# Mutations in a minibinder against a Bacillales group-specific protein

The binder covered a mostly helical surface of its target, a group-specific protein from Bacillales. One helix there presented phenylalanines, a histidine and a tyrosine, with a methionine and several polar and charged residues nearby.

Target sequence: MRTVEEYLHYLKGKGFLFQEDAIGFIFFGKHYTNASDEMMNTAIELTLKAQKSFDGSFYMSLLETFIANEIHTRQAAIDFVTEQDLLVI

Starting binder, 66 residues: SAEELFKSLIKYIKKSGVTARTVKKKAKKSGAKSFKDFLYALLSLVPDEDKKEVEEIIKEILKEMQ

Predicted structure:
Amino acid sequence: MRTVEEYLHYLKGKGFLFQEDAIGFIFFGKHYTNASDEMMNTAIELTLKAQKSFDGSFYMSLLETFIANEIHTRQAAIDFVTEQDLLVI
Amino acid sequence: SAEELFKSLIKYIKKSGVTARTVKKKAKKSGAKSFKDFLYALLSLVPDEDKKEVEEIIKEILKEMQ
Repeated sequence: MRTVEEYLHYLKGKGFLFQEDAIGFIFFGKHYTNASDEMMNTAIELTLKAQKSFDGSFYMSLLETFIANEIHTRQAAIDFVTEQDLLVI
Repeated sequence: SAEELFKSLIKYIKKSGVTARTVKKKAKKSGAKSFKDFLYALLSLVPDEDKKEVEEIIKEILKEMQ
């Protein structure tokens, strides 16, 4: 069970800090792209792996790229970014 | 609620005919500063007849986040 709120709580328990600006970008990206919680969580995960912290513009770029390329699952998103060499994973 | 406010904001942005590329560019440029700066940058993309309503939505969003 993985709402964005539950995932953020989990990440905070792992030591990741999310400022209010990060929350604003997350909600904006969700509604702009109409992304599922699975895709939201995937974009957050990959942003943190690539940037070591939450970067709102990077997060939104990932989300929009996933939707524009018809990517709707976590595994497909990981395969896409690996294939495109977009992140150091 | 903040969720309804975001949906309203995005409805205006999409209505204006602003492309996803332009939104990405604004997010990238303003994302290094603050979310507040990003929202006001988006306001510049809105047609003049809608700017007043959109600015009120932005103010409400920022209040809900405090």

All structures and outcomes here were computed rather than measured, so real binding may differ. Each variant was made from the running best and compared with it.

## E4D

With E4D, the binder was predicted to rank alongside the running best, at this point the starting design. Neither glutamate nor the shorter aspartate made a lasting contact with the target from this position on binder helix 1, which probably explained the tie. E4 stayed.

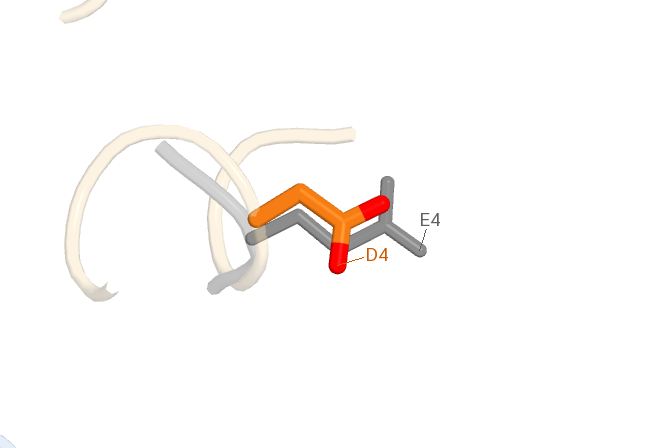
Close-up of E4D, with the old side chain gray, the new one orange, and no target residue (blue in other close-ups) near enough to draw. Only one of the repeated predictions is pictured each time, with dashes for its possible hydrogen bonds; the discussion ignores those that don't recur across predictions.

## F35V

F35V gave a worse predicted binder. On binder helix 3, F35 had rested against target D21, G24, F25 and F28, whereas the valine variant could not be placed reliably on the target. A small, branched side chain probably could not fill the space the ring had occupied. F35 was retained.

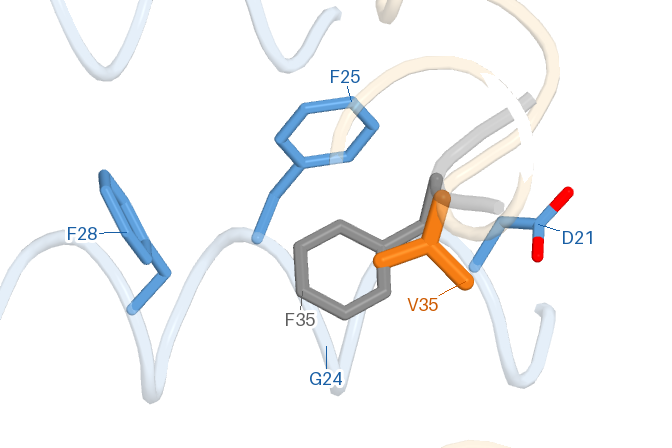
F35V with target D21, G24, F25 and F28.

## F6N+K14W

Against the running best, the F6N+K14W variant lost on predicted affinity. Both positions lay on binder helix 1. F6 had touched target F27, F28 and H31, while K14 had lain against target Y32 and hydrogen-bonded to its backbone.

The variant had no dependable bound structure. Asparagine is a polar substitute for a ring among aromatic neighbours, and tryptophan lacks lysine's flexible reach and amino group, so either mutation could have been responsible. Neither was kept.

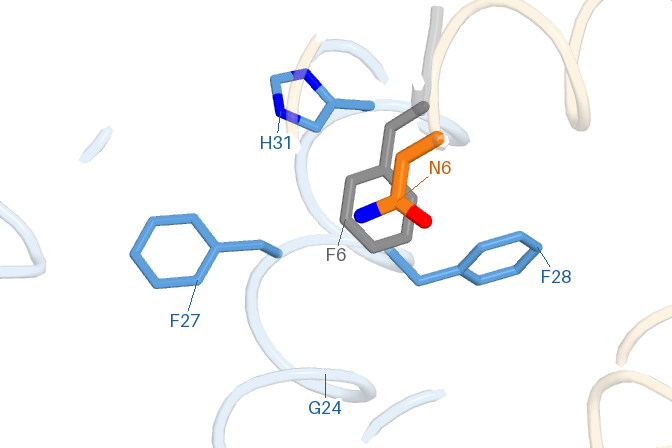
F6N with target G24, F27, F28 and H31.

## A27N+F35Y

With A27N+F35Y in place, modelled binding was weaker than for the running best. A27, on binder helix 2, had met target M60, and binder F35 had covered the patch around target G24 and F25. The variant's placement was uncertain. Both mutations added bulk and polarity at largely nonpolar contacts, a plausible cost, but their effects could not be separated. The pair was dropped.

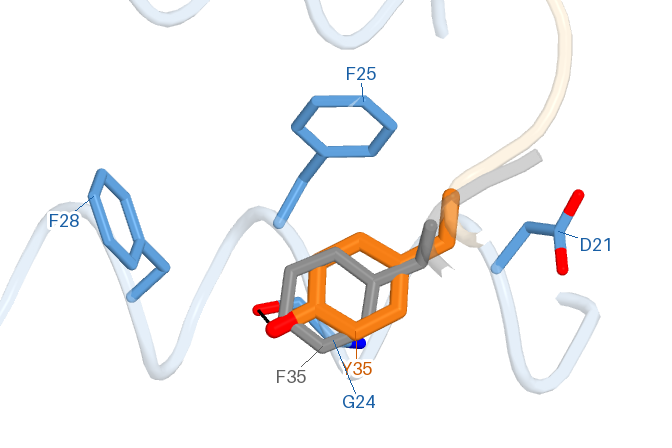
F35Y with target D21, G24, F25 and F28.

## E3Q

The binder next received E3Q, and the predicted outcome for binding was no change. Glutamate and glutamine both leaned on target H31 from binder helix 1, suggesting that the charge mattered little in this arrangement. E3 stayed.

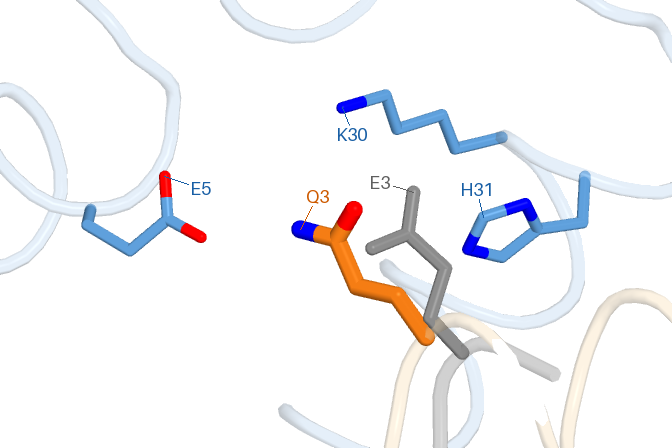
E3Q with target E5, K30 and H31.

## A2F+I10V+K33N

A2F+I10V+K33N yielded a binder expected to grip the target more firmly than the running best. On binder helix 1, A2 had made no consistent contact, but F2 reached target F27. V10 preserved the contacts of I10 with target F28, H31 and Y32. Binder loop residue 33 only grazed target D21, as either lysine or asparagine.

Binder E3 also changed partners, leaving target H31 to rest on F27 and form a salt bridge with K30, though near the like charge of target E5. The new aromatic contact and salt bridge may both have helped, but no mutation was tested alone. All three entered the new running best.

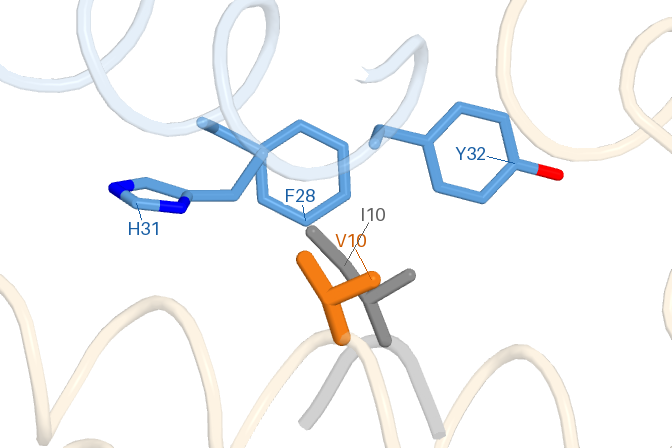
I10V with target F28, H31 and Y32.

## L9I

With L9I, the binder ranked level with the running best in the prediction. Both side chains met target F28 from binder helix 1, as might be expected of similarly sized hydrophobic residues. A new hydrogen bond from the backbone of binder A20 to target Y32 brought no evident gain, and L9 remained.

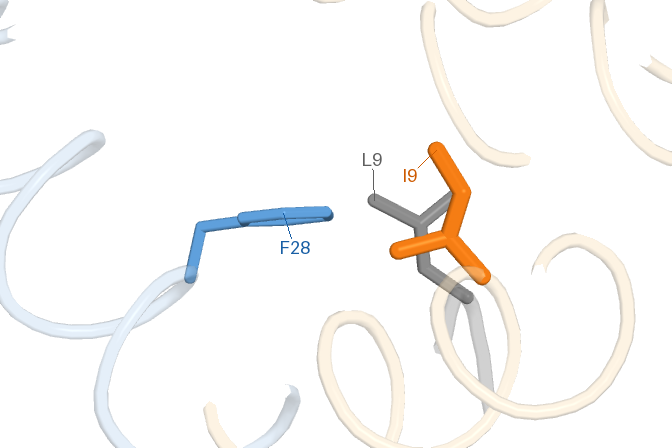
L9I with target F28.

## Q66N

Q66N made no difference to computed binding. The binder's last residue had only brushed target E20, and the shorter asparagine had no regular partner, so there was apparently little to lose. The mutation was not kept.

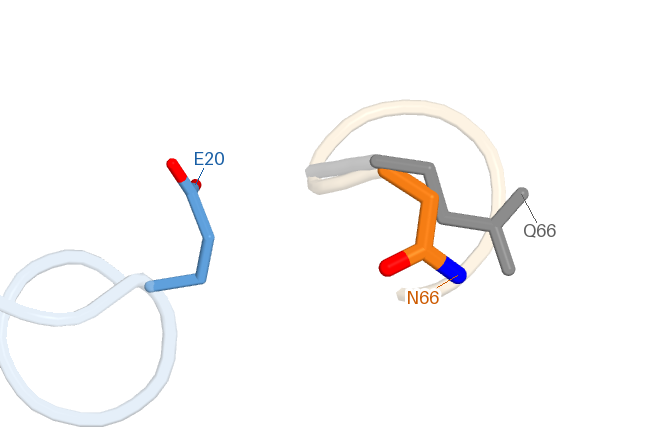
Q66N with target E20.

## K28R

Against the running best, the K28R variant tied on predicted affinity. On binder helix 2, lysine and arginine alike made only glancing contact with target S57. The swap preserved a positive charge at the edge of the interface and was not carried forward.

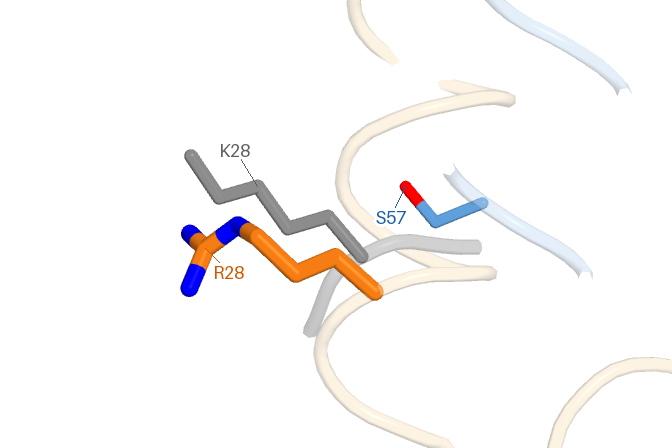
K28R with target S57.

## L9D

With L9D in place, binding was predicted to be far weaker than for the running best. Binder L9 had sat against target F28, and no trustworthy bound arrangement emerged with aspartate. Since isoleucine had been tolerated, the likely problem was the cost of burying a charge against an aromatic ring in place of a hydrophobic contact. L9 stayed.

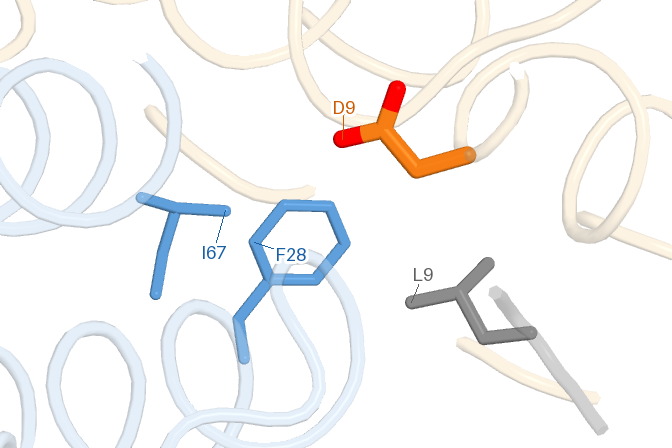
L9D, laid onto the earlier design's pose, with target F28 and I67.

## A32S

A32S was introduced into the binder, and the computed outcome for binding was no change. In the loop between binder helices 2 and 3, alanine had skimmed target F25, whereas serine settled against target D55. That contact seemed insufficient by itself, and the mutation was set aside.

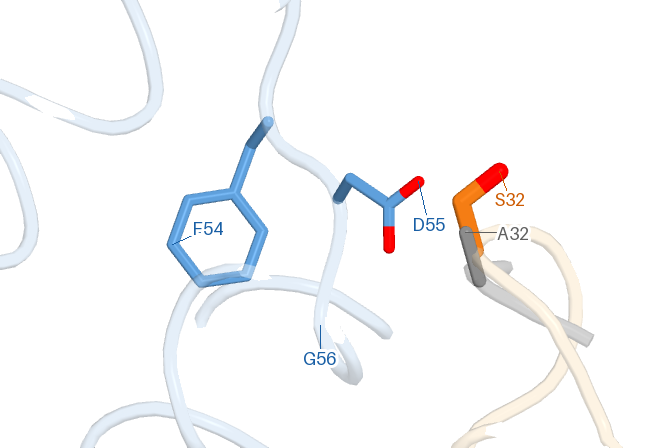
A32S with target F54, D55 and G56.

## A32K+S34N

A32K+S34N produced a binder predicted to hold the target more tightly than the running best. Binder K32 lay against target D55, while loop residue 34 remained only marginally in touch with target D21 and F25. Serine had also reached D55 without benefit, so lysine's length or its positive charge near that acidic residue may have mattered, although a contribution from S34N could not be excluded. Both mutations were carried forward.

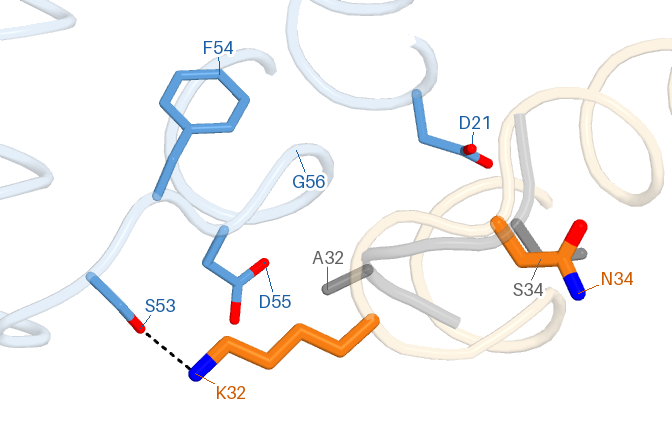
A32K+S34N with target D21, S53, F54, D55 and G56.

## F6L

With F6L, the binder was predicted to rank above the running best. Leucine on binder helix 1 kept the contacts with target F27, F28 and H31, but neither it nor binder M65 touched target G24 any longer. These losses did not explain the gain, though leucine may have fitted more comfortably among the target's rings. F6L joined the running best.

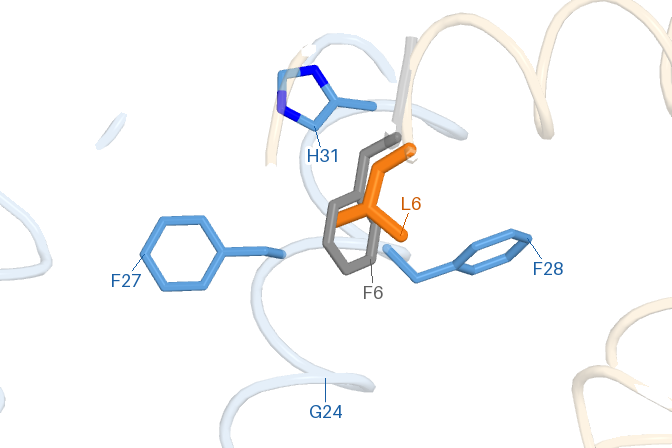
F6L with target G24, F27, F28 and H31.

## E3Q in the later background

This time E3Q made a worse predicted binder. Binder E3 now had a salt bridge with target K30, a hydrogen bond to H31, and packing against F27 and H31. Glutamine kept the hydrogen bond and the F27 contact and removed the like-charge pairing with target E5, but gave up the salt bridge and the H31 packing.

The bridge had been absent when E3Q first tied, which suggested that the charge became useful once it had a partner. E3 was retained.

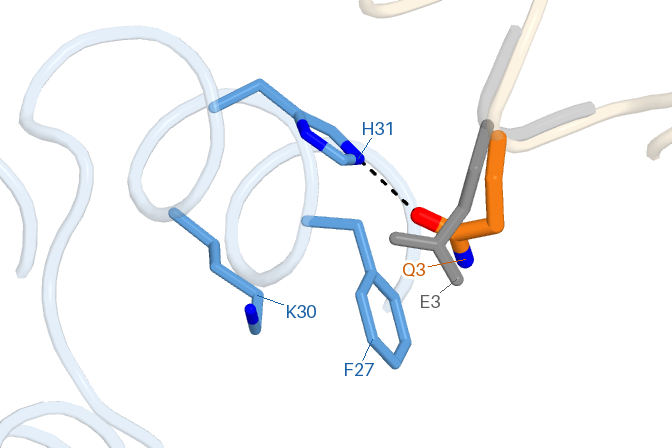
E3Q with target F27, K30 and H31.

## K7A

Against the running best, the K7A variant won on modelled affinity. Alanine on binder helix 1 still touched target H31, while binder E3 stopped packing against that histidine. The contacts offered no clear reason for the gain; alanine's preference for helices, or the removal of a long charged side chain, might have helped. K7A was kept.

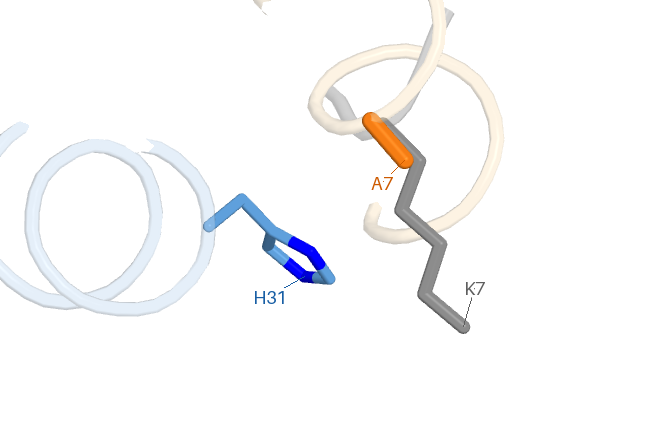
K7A with target H31.

## K32H

With K32H in place, predicted binding was far weaker than for the running best. By now binder K32 hydrogen-bonded to target S53 as well as lying against D55. Histidine stayed against D55 and hydrogen-bonded to it instead of S53.

Losing lysine's reach and charge may have hurt, since histidine is mostly neutral. However, earlier designs had managed with alanine or serine here, and the contacts did not account for so large a drop. K32 stayed.

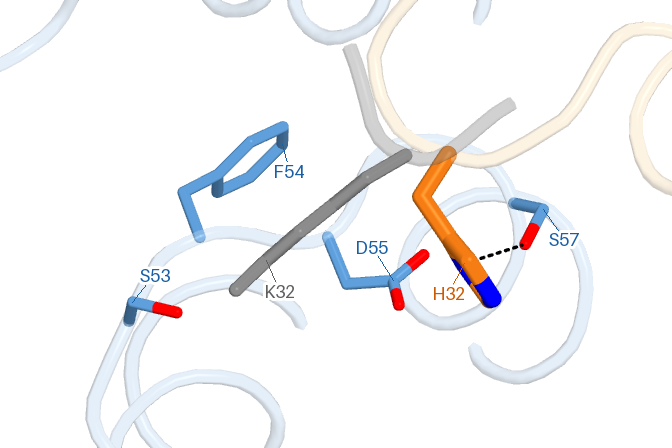
K32H with target S53, F54, D55 and S57.

## A2F+F6L+K7A+I10V+A32K+K33N+S34N

The overall best design carried these seven mutations. It was predicted to bind far better than the start, and its interface was modelled with confidence.

Final sequence: SFEELLASLVKYIKKSGVTARTVKKKAKKSGKNNFKDFLYALLSLVPDEDKKEVEEIIKEILKEMQ

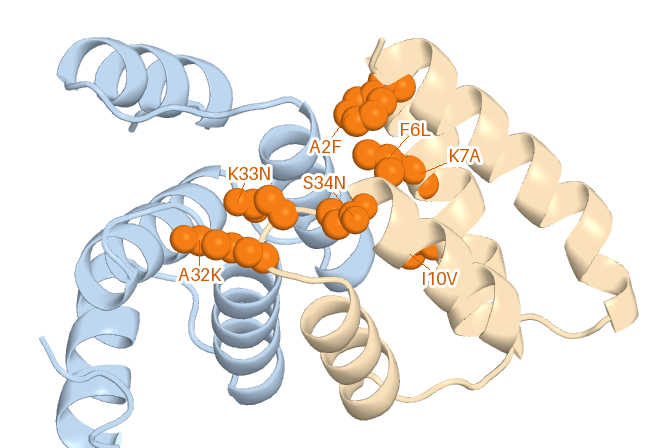
The whole final complex, with the target pale blue, the binder pale orange, and side chains that differ from the start as orange spheres.

The predictions favored a hydrophobic binder face centred on target F28, built from L6, L9, V10, F35, F38 and L42. Binder position 35 did best with phenylalanine, position 6 preferred leucine to phenylalanine, and position 9 accepted leucine or isoleucine. Beside this core, binder F2 covered target F27, and a small alanine at position 7 was preferred to lysine against target H31.

Around the rim, the favored design used polar and charged side chains. Binder E3 and K24 formed salt bridges with target K30 and E64, respectively, and binder K32 reached target S53 and D55. Binder K14 hydrogen-bonded to the target backbone at Y32, as did binder N33 at F54 and G56, though not all these contacts were tested individually.

The predictions argued against aspartate at binder position 9, histidine at 32, valine at 35, and neutralising E3 once its salt bridge had formed. F6N+K14W and A27N+F35Y were disfavored as pairs, while conservative mutations at peripheral binder positions 4, 28 and 66 offered no predicted gain.